Biochemist: A phenylalanine sits among glutamates on a helix of our target, the DUF1805 domain-containing protein from Anaeramoeba flamelloides. The binder facing it is an antibody Fv.

The target sequence is: MSIKKYVYEKIDLKLPLLIIKAKNGLLGCGYLNIETFNKTGESCAIVSGVSTHESMFEALVKFVSKAAQEKGVEKGMTGLEALELMNL

The starting Fv is: VH: QVQLVQSGAEVKKPGSSVKVSCKASGYTFRTYPIHWVRQAPGQGLEWMGVILAGAGDTDYNQRFKGRVTITADESTSTAYMELSSLRSEDTAVYYCARVDNDSGGLYYWGQGTLVTVSS VL: DIVMTQTPLSLSVTPGQPASISCRSSRSLSPNPRNTDLHWYLQKPGQSPQLLIYKVSNRAIGVPDRFSGSGSGTDFTLKISRVEAEDVGVYYCSQVDDFRFTFGQGTKLEIK

Structural biologist: Every structure and every change in binding here is a computed prediction, unconfirmed by measurement. Numbering runs sequentially along each chain. Binder residues are marked heavy-chain or light-chain, and the rest are the target's.

Biochemist: Take arginine in place of heavy-chain Ala55, in CDR-H2. The alanine touches Tyr6, and its backbone hydrogen-bonds to Lys5. Does binding improve over the start?

Structural biologist: No, predicted binding declines. The arginine reaches Glu84 instead, and heavy-chain Asp57 loses its bond to Lys5. The long side chain may unsettle the grip on the target's N-terminal loop. Alanine stays.

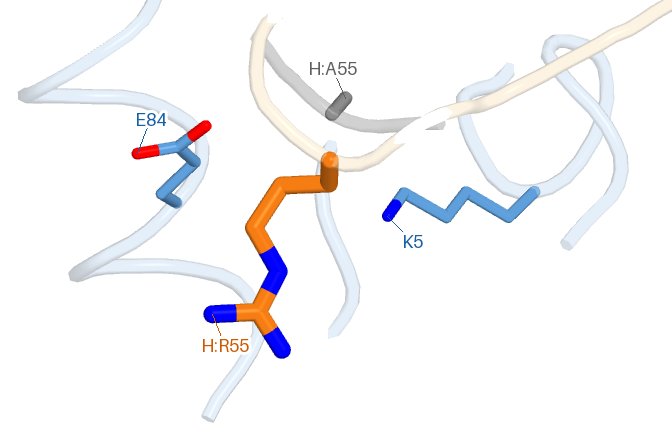
Arginine (orange) in place of heavy-chain Ala55 (gray), with target Lys5 and Glu84 (blue) and the old binder overlaid on the new pose. Here and below, any dashes link polar atoms that lie close in one sampled model; the discussion ignores those that don't recur across predictions.

Biochemist: In CDR-H1, heavy-chain Pro33 rests against Glu54. With isoleucine in its place, does the binder hold on differently?

Structural biologist: Not really; the prediction is much as before. Isoleucine also meets Glu54 without finding another partner, so this step is not kept.

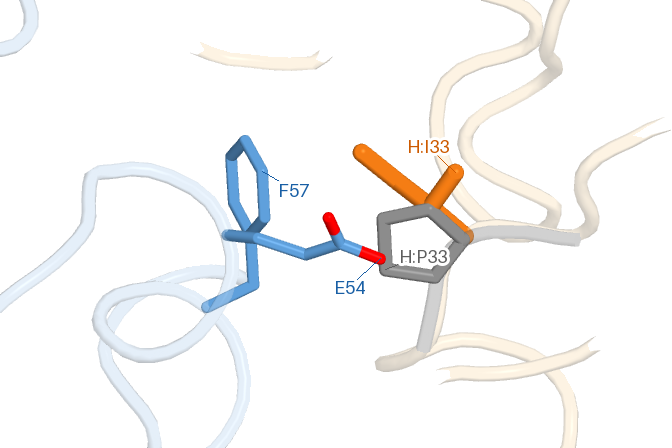
Isoleucine in place of heavy-chain Pro33, with target Glu54 and Phe57.

Biochemist: Where does valine in place of heavy-chain Thr31, which contacts Glu58 and Leu80, land relative to the running best?

Structural biologist: Above it, as modelled, and it carries forward. Valine keeps both contacts and adds Phe57, while heavy-chain Tyr32 gains a hydrogen bond to Glu58. Trading a hydroxyl for a methyl probably suits the greasy patch around Phe57 and Leu80.

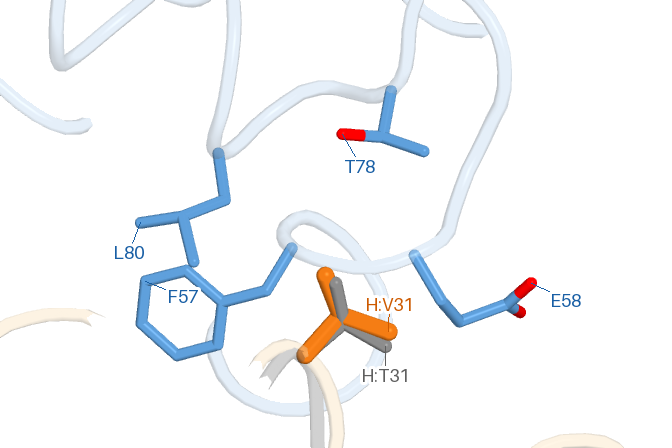
Valine in place of heavy-chain Thr31, with target Phe57, Glu58, Thr78 and Leu80.

Biochemist: Heavy-chain Asp57 lies against Lys4 and Lys5, hydrogen-bonding to Tyr8 and the Lys5 backbone. Rate leucine in its place.

Structural biologist: Beneficial, by prediction, so it joins the running best. Leucine spreads along Met1, Ser2, Ile3, Lys5 and Tyr6, and heavy-chain Thr58 gains a backbone hydrogen bond with Met1. Broader packing apparently outweighs the aspartate's hydrogen bonds and some lost CDR-H1 contact with Phe57.

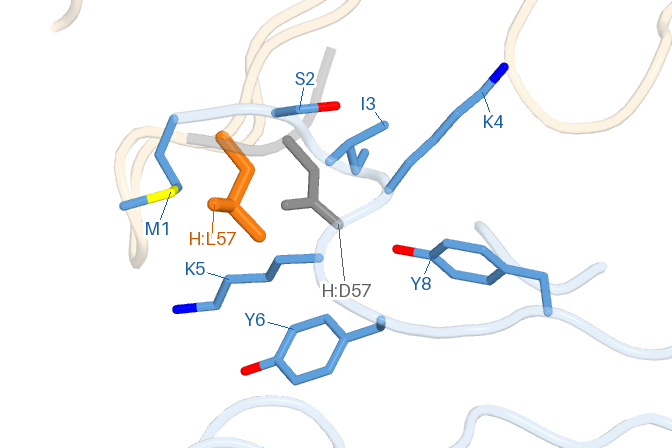
Leucine in place of heavy-chain Asp57, with target Met1 through Tyr6 and Tyr8.

Biochemist: Heavy-chain Gly56 only grazes Met1. Does serine in its place outperform the running best?

Structural biologist: No, computed performance is on par. Serine is just as marginal to the interface, so glycine stays.

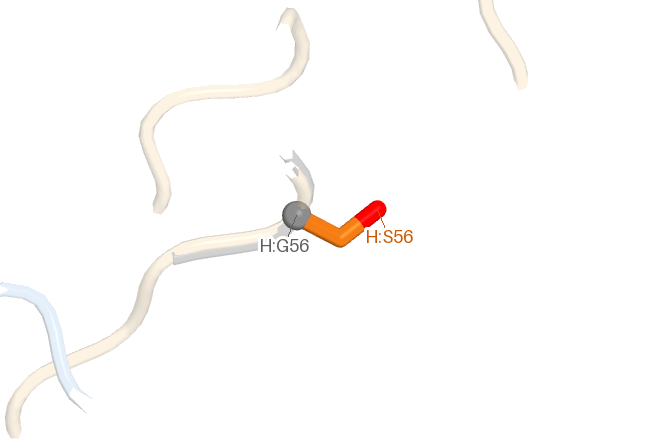
Serine in place of heavy-chain Gly56, with no target residue close enough to draw.

Biochemist: In CDR-L1, light-chain Pro31 brushes Asp12. Explain what valine in its place does.

Structural biologist: It leaves predicted binding unchanged and is not kept. Valine hardly reaches Asp12 either, so it probably has little to contribute.

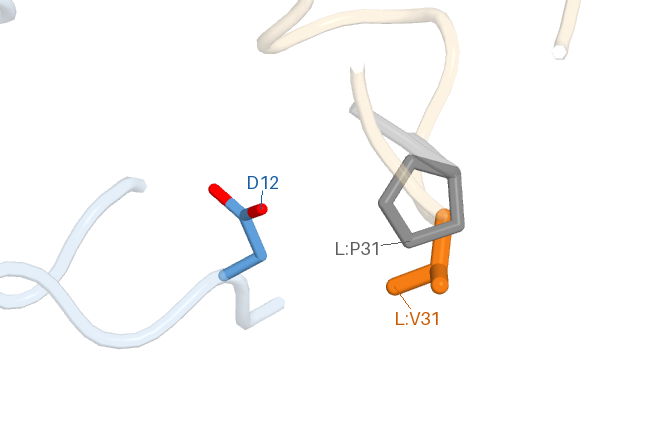
Valine in place of light-chain Pro31, with target Asp12.

Biochemist: In CDR-L3, light-chain Phe99 nestles among Ile3, Tyr8, Glu54 and Phe57. Does glutamine in its place improve binding?

Structural biologist: No, predicted binding declines sharply. The variant cannot be placed reliably, so its contacts are unknown. A polar amide is presumably a poor substitute for a ring in that largely hydrophobic pocket.

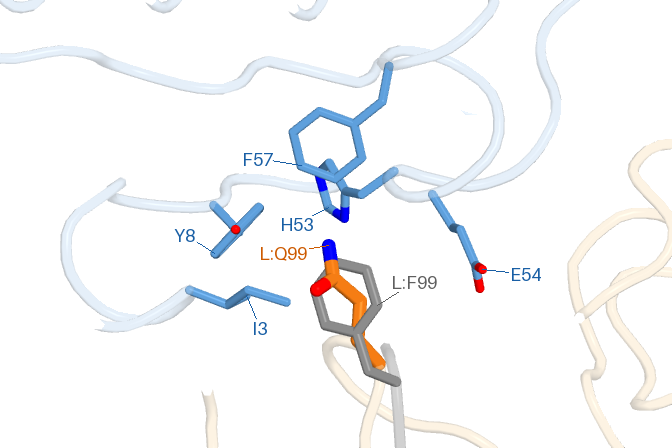
Glutamine in place of light-chain Phe99, with target Ile3, Tyr8, His53, Glu54 and Phe57.

Biochemist: Heavy-chain Tyr32 leans on Glu58 and hydrogen-bonds to it. Does the hold change with glycine in its place?

Structural biologist: Not really, as modelled. Glycine scarcely meets Glu58, but heavy-chain Arg98 forms a salt bridge with that glutamate, which may compensate. Tyrosine stays.

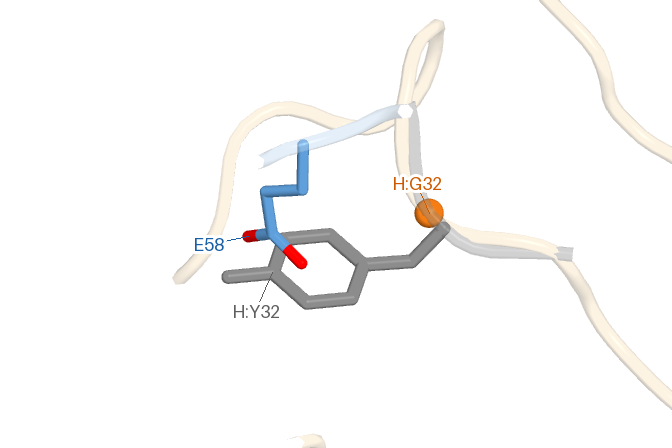
Glycine in place of heavy-chain Tyr32, with target Glu58.

Biochemist: And where does leucine in place of heavy-chain Tyr32, that same partner of Glu58, land?

Structural biologist: Far below the running best, in the prediction. Leucine also loses most contact with Glu58, and no salt bridge appears this time. That may matter, though the contacts don't fully explain so large a drop.

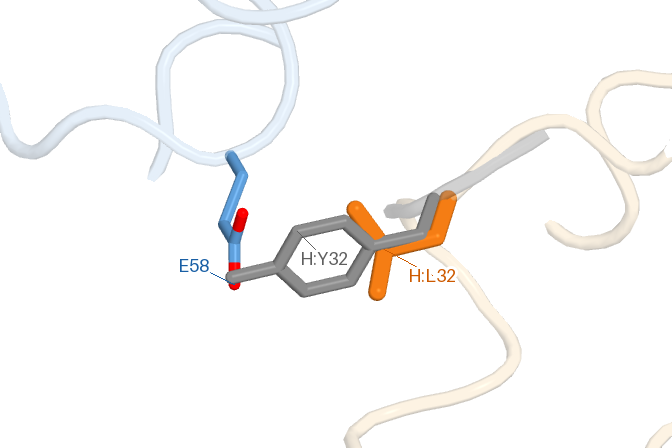
Leucine in place of heavy-chain Tyr32, with target Glu58.

Biochemist: Rate asparagine in place of heavy-chain Leu57, which lines the target's N-terminal loop.

Structural biologist: Very harmful, the prediction says. Asparagine keeps only the contact with Lys5. Like aspartate, it is probably too polar to lie along this stretch as leucine does.

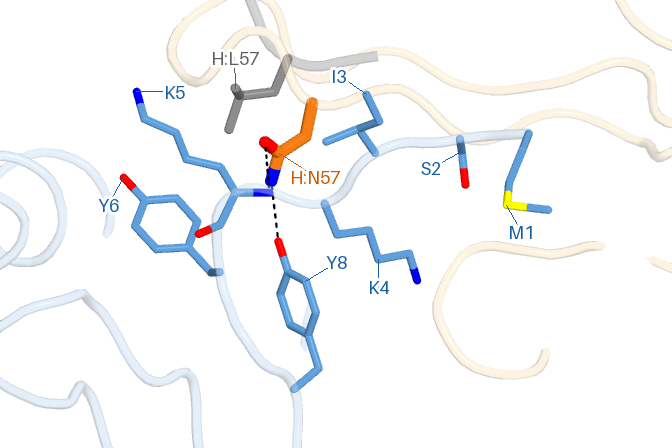
Asparagine in place of heavy-chain Leu57, with target Met1 through Tyr6 and Tyr8.

Biochemist: Heavy-chain Asp59 touches Ile3. Does tyrosine in its place outperform the running best?

Structural biologist: No, it is predicted to underperform badly. Tyrosine merely skims Lys4 and Tyr8, while heavy-chain Leu57 loses Met1 and Ser2. The bulky ring seems to disturb neighbouring packing.

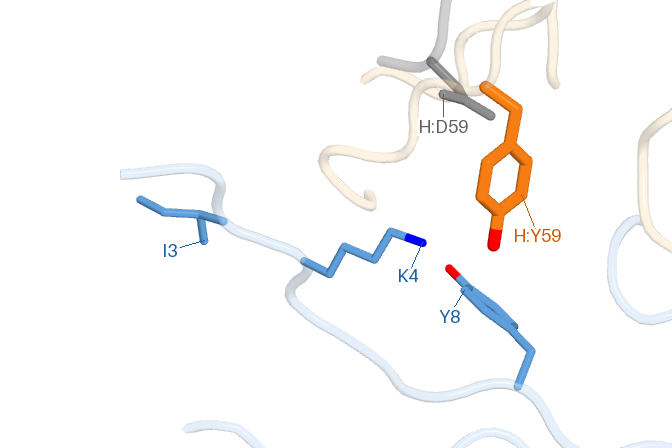
Tyrosine in place of heavy-chain Asp59, with target Ile3, Lys4 and Tyr8.

Biochemist: Light-chain Arg100 sits near Lys4, another positive charge. Explain what aspartate in its place does.

Structural biologist: It leaves computed binding about the same. The aspartate makes no stable target contact, while heavy-chain Asp59 gains a salt bridge to Lys4. These charges may be too exposed to water to matter much. Arginine stays.

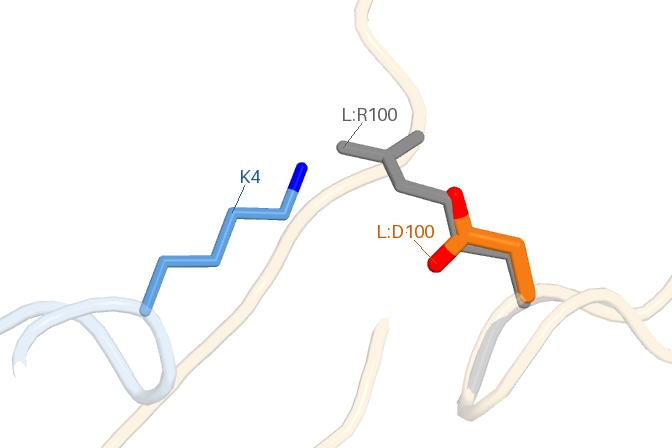
Aspartate in place of light-chain Arg100, with target Lys4.

Biochemist: Back in the pocket of Ile3, Tyr8, Glu54 and Phe57, does tyrosine in place of light-chain Phe99 improve binding?

Structural biologist: No, predicted binding falls steeply. The ring keeps its other partners but loses Phe57, and heavy-chain Arg30 loses its salt bridge to Glu84. The pocket apparently accommodates even an added hydroxyl poorly.

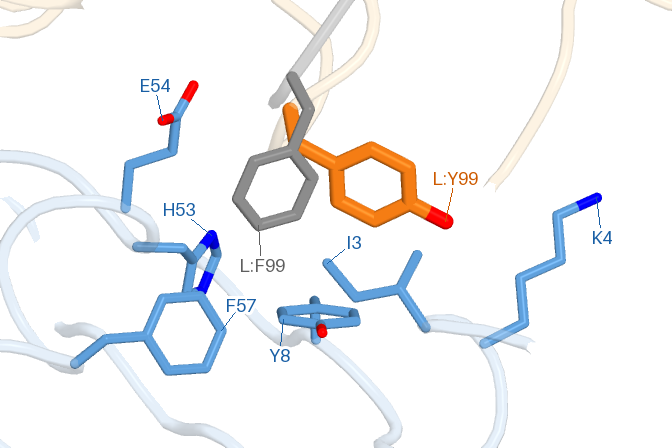
Tyrosine in place of light-chain Phe99, with target Ile3, Tyr8, Glu54 and Phe57.

Biochemist: With tryptophan in place of heavy-chain Tyr32, which bonds to Glu58, does the binder hold on differently?

Structural biologist: Not really, by prediction. Tryptophan covers Ser55 and Glu58, but heavy-chain Asn101 loses its contact with the former and its hydrogen bond to the latter. Gains and losses seem to cancel, and the mutation is dropped.

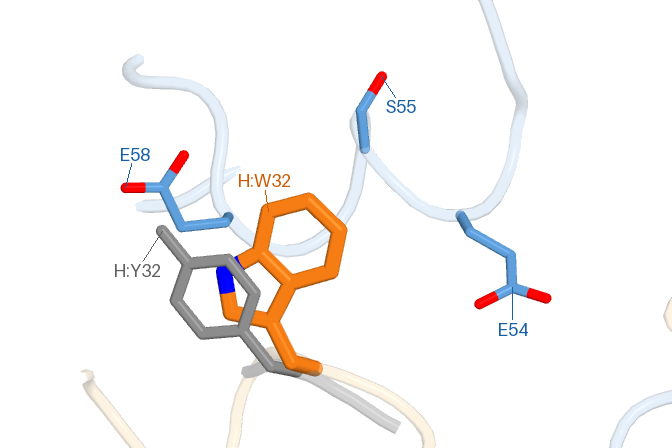
Tryptophan in place of heavy-chain Tyr32, with target Glu54, Ser55 and Glu58.

Biochemist: Heavy-chain Pro33 still rests on Glu54. Where does isoleucine in its place land against the present running best?

Structural biologist: Above it, as computed, and it is kept. Isoleucine now reaches Phe57 as well as Glu54, although heavy-chain Tyr32 loses its hydrogen bond. This mutation is neutral in the starting design, so the changes adopted since probably reposition it toward the target's ring.

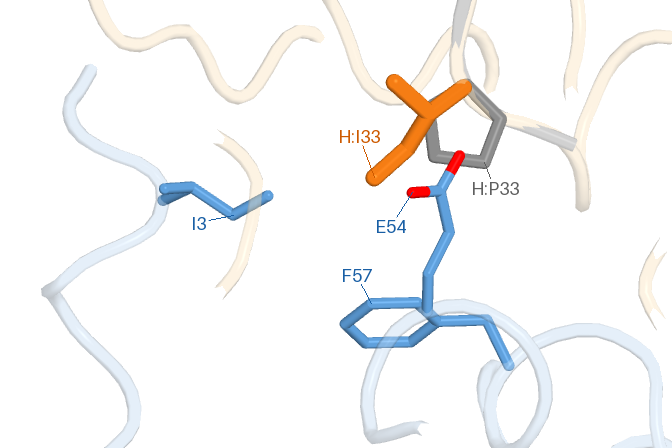
Isoleucine in place of heavy-chain Pro33, with target Ile3, Glu54 and Phe57.

Biochemist: Rate phenylalanine in place of heavy-chain Tyr32, which now simply leans on Glu58.

Structural biologist: Neutral, as predicted binding goes. Phenylalanine makes the same contact, suggesting the hydroxyl is dispensable here. The running best keeps tyrosine.

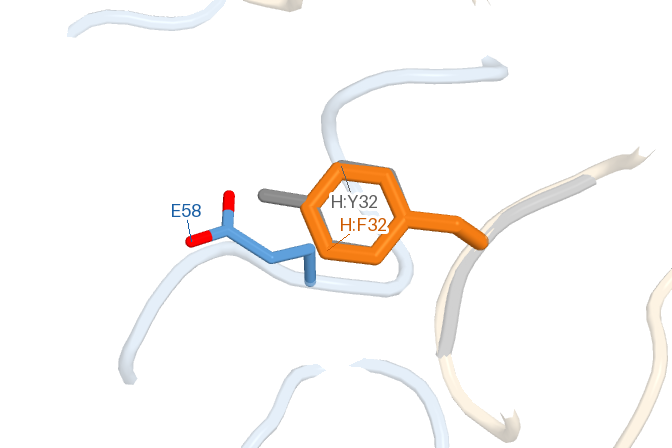
Phenylalanine in place of heavy-chain Tyr32, with target Glu58.

Biochemist: Light-chain Phe99 still contacts Ile3, Tyr8, Glu54 and Phe57. Does threonine in its place outperform the running best?

Structural biologist: No, it is predicted to underperform by a wide margin. Threonine only brushes Ile3 and Glu54 and is probably too small to fill the pocket. New light-chain bonds to Lys10 do not appear to compensate.

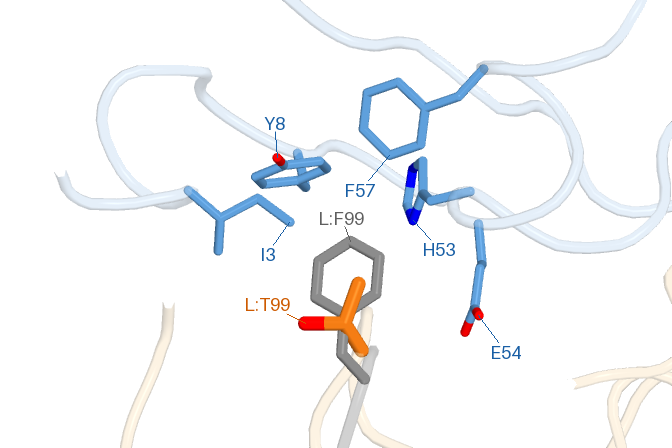
Threonine in place of light-chain Phe99, with target Ile3, Tyr8, His53, Glu54 and Phe57.

Biochemist: Which design is best overall?

Structural biologist: The one with valine in place of heavy-chain Thr31, isoleucine in place of heavy-chain Pro33 and leucine in place of heavy-chain Asp57. Its predicted binding is far better than the start's, and its interface is modelled with confidence.

Its sequence is: VH: QVQLVQSGAEVKKPGSSVKVSCKASGYTFRVYIIHWVRQAPGQGLEWMGVILAGAGLTDYNQRFKGRVTITADESTSTAYMELSSLRSEDTAVYYCARVDNDSGGLYYWGQGTLVTVSS VL: DIVMTQTPLSLSVTPGQPASISCRSSRSLSPNPRNTDLHWYLQKPGQSPQLLIYKVSNRAIGVPDRFSGSGSGTDFTLKISRVEAEDVGVYYCSQVDDFRFTFGQGTKLEIK

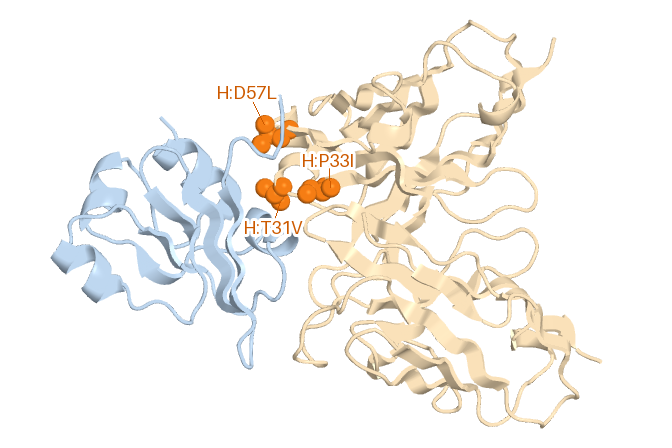
The final complex, with the target pale blue, the binder pale orange and the changed side chains as orange spheres.

Biochemist: So what does this target want from a binder?

Structural biologist: The predictions favor nonpolar side chains around Phe57, Leu80 and the N-terminal loop. That means phenylalanine at light-chain 99, leucine at heavy-chain 57, and branched aliphatic residues at heavy-chain 31 and 33, with heavy-chain Leu52 alongside.

Polar contacts surround that core, though no step tests these directly: heavy-chain Arg30 with Glu84, heavy-chain His35 with Glu54, light-chain Asp98 with His53, and the backbone of heavy-chain Thr58 with Met1 and Ile3. Heavy-chain 32 tolerates aromatics or glycine, and the mutations at heavy-chain 56 and light-chain 31 and 100 make little difference.

The predictions argue against leucine at heavy-chain 32, arginine at heavy-chain 55, tyrosine at heavy-chain 59, short polar residues at heavy-chain 57, and smaller or more polar replacements for light-chain Phe99, even one as similar as tyrosine.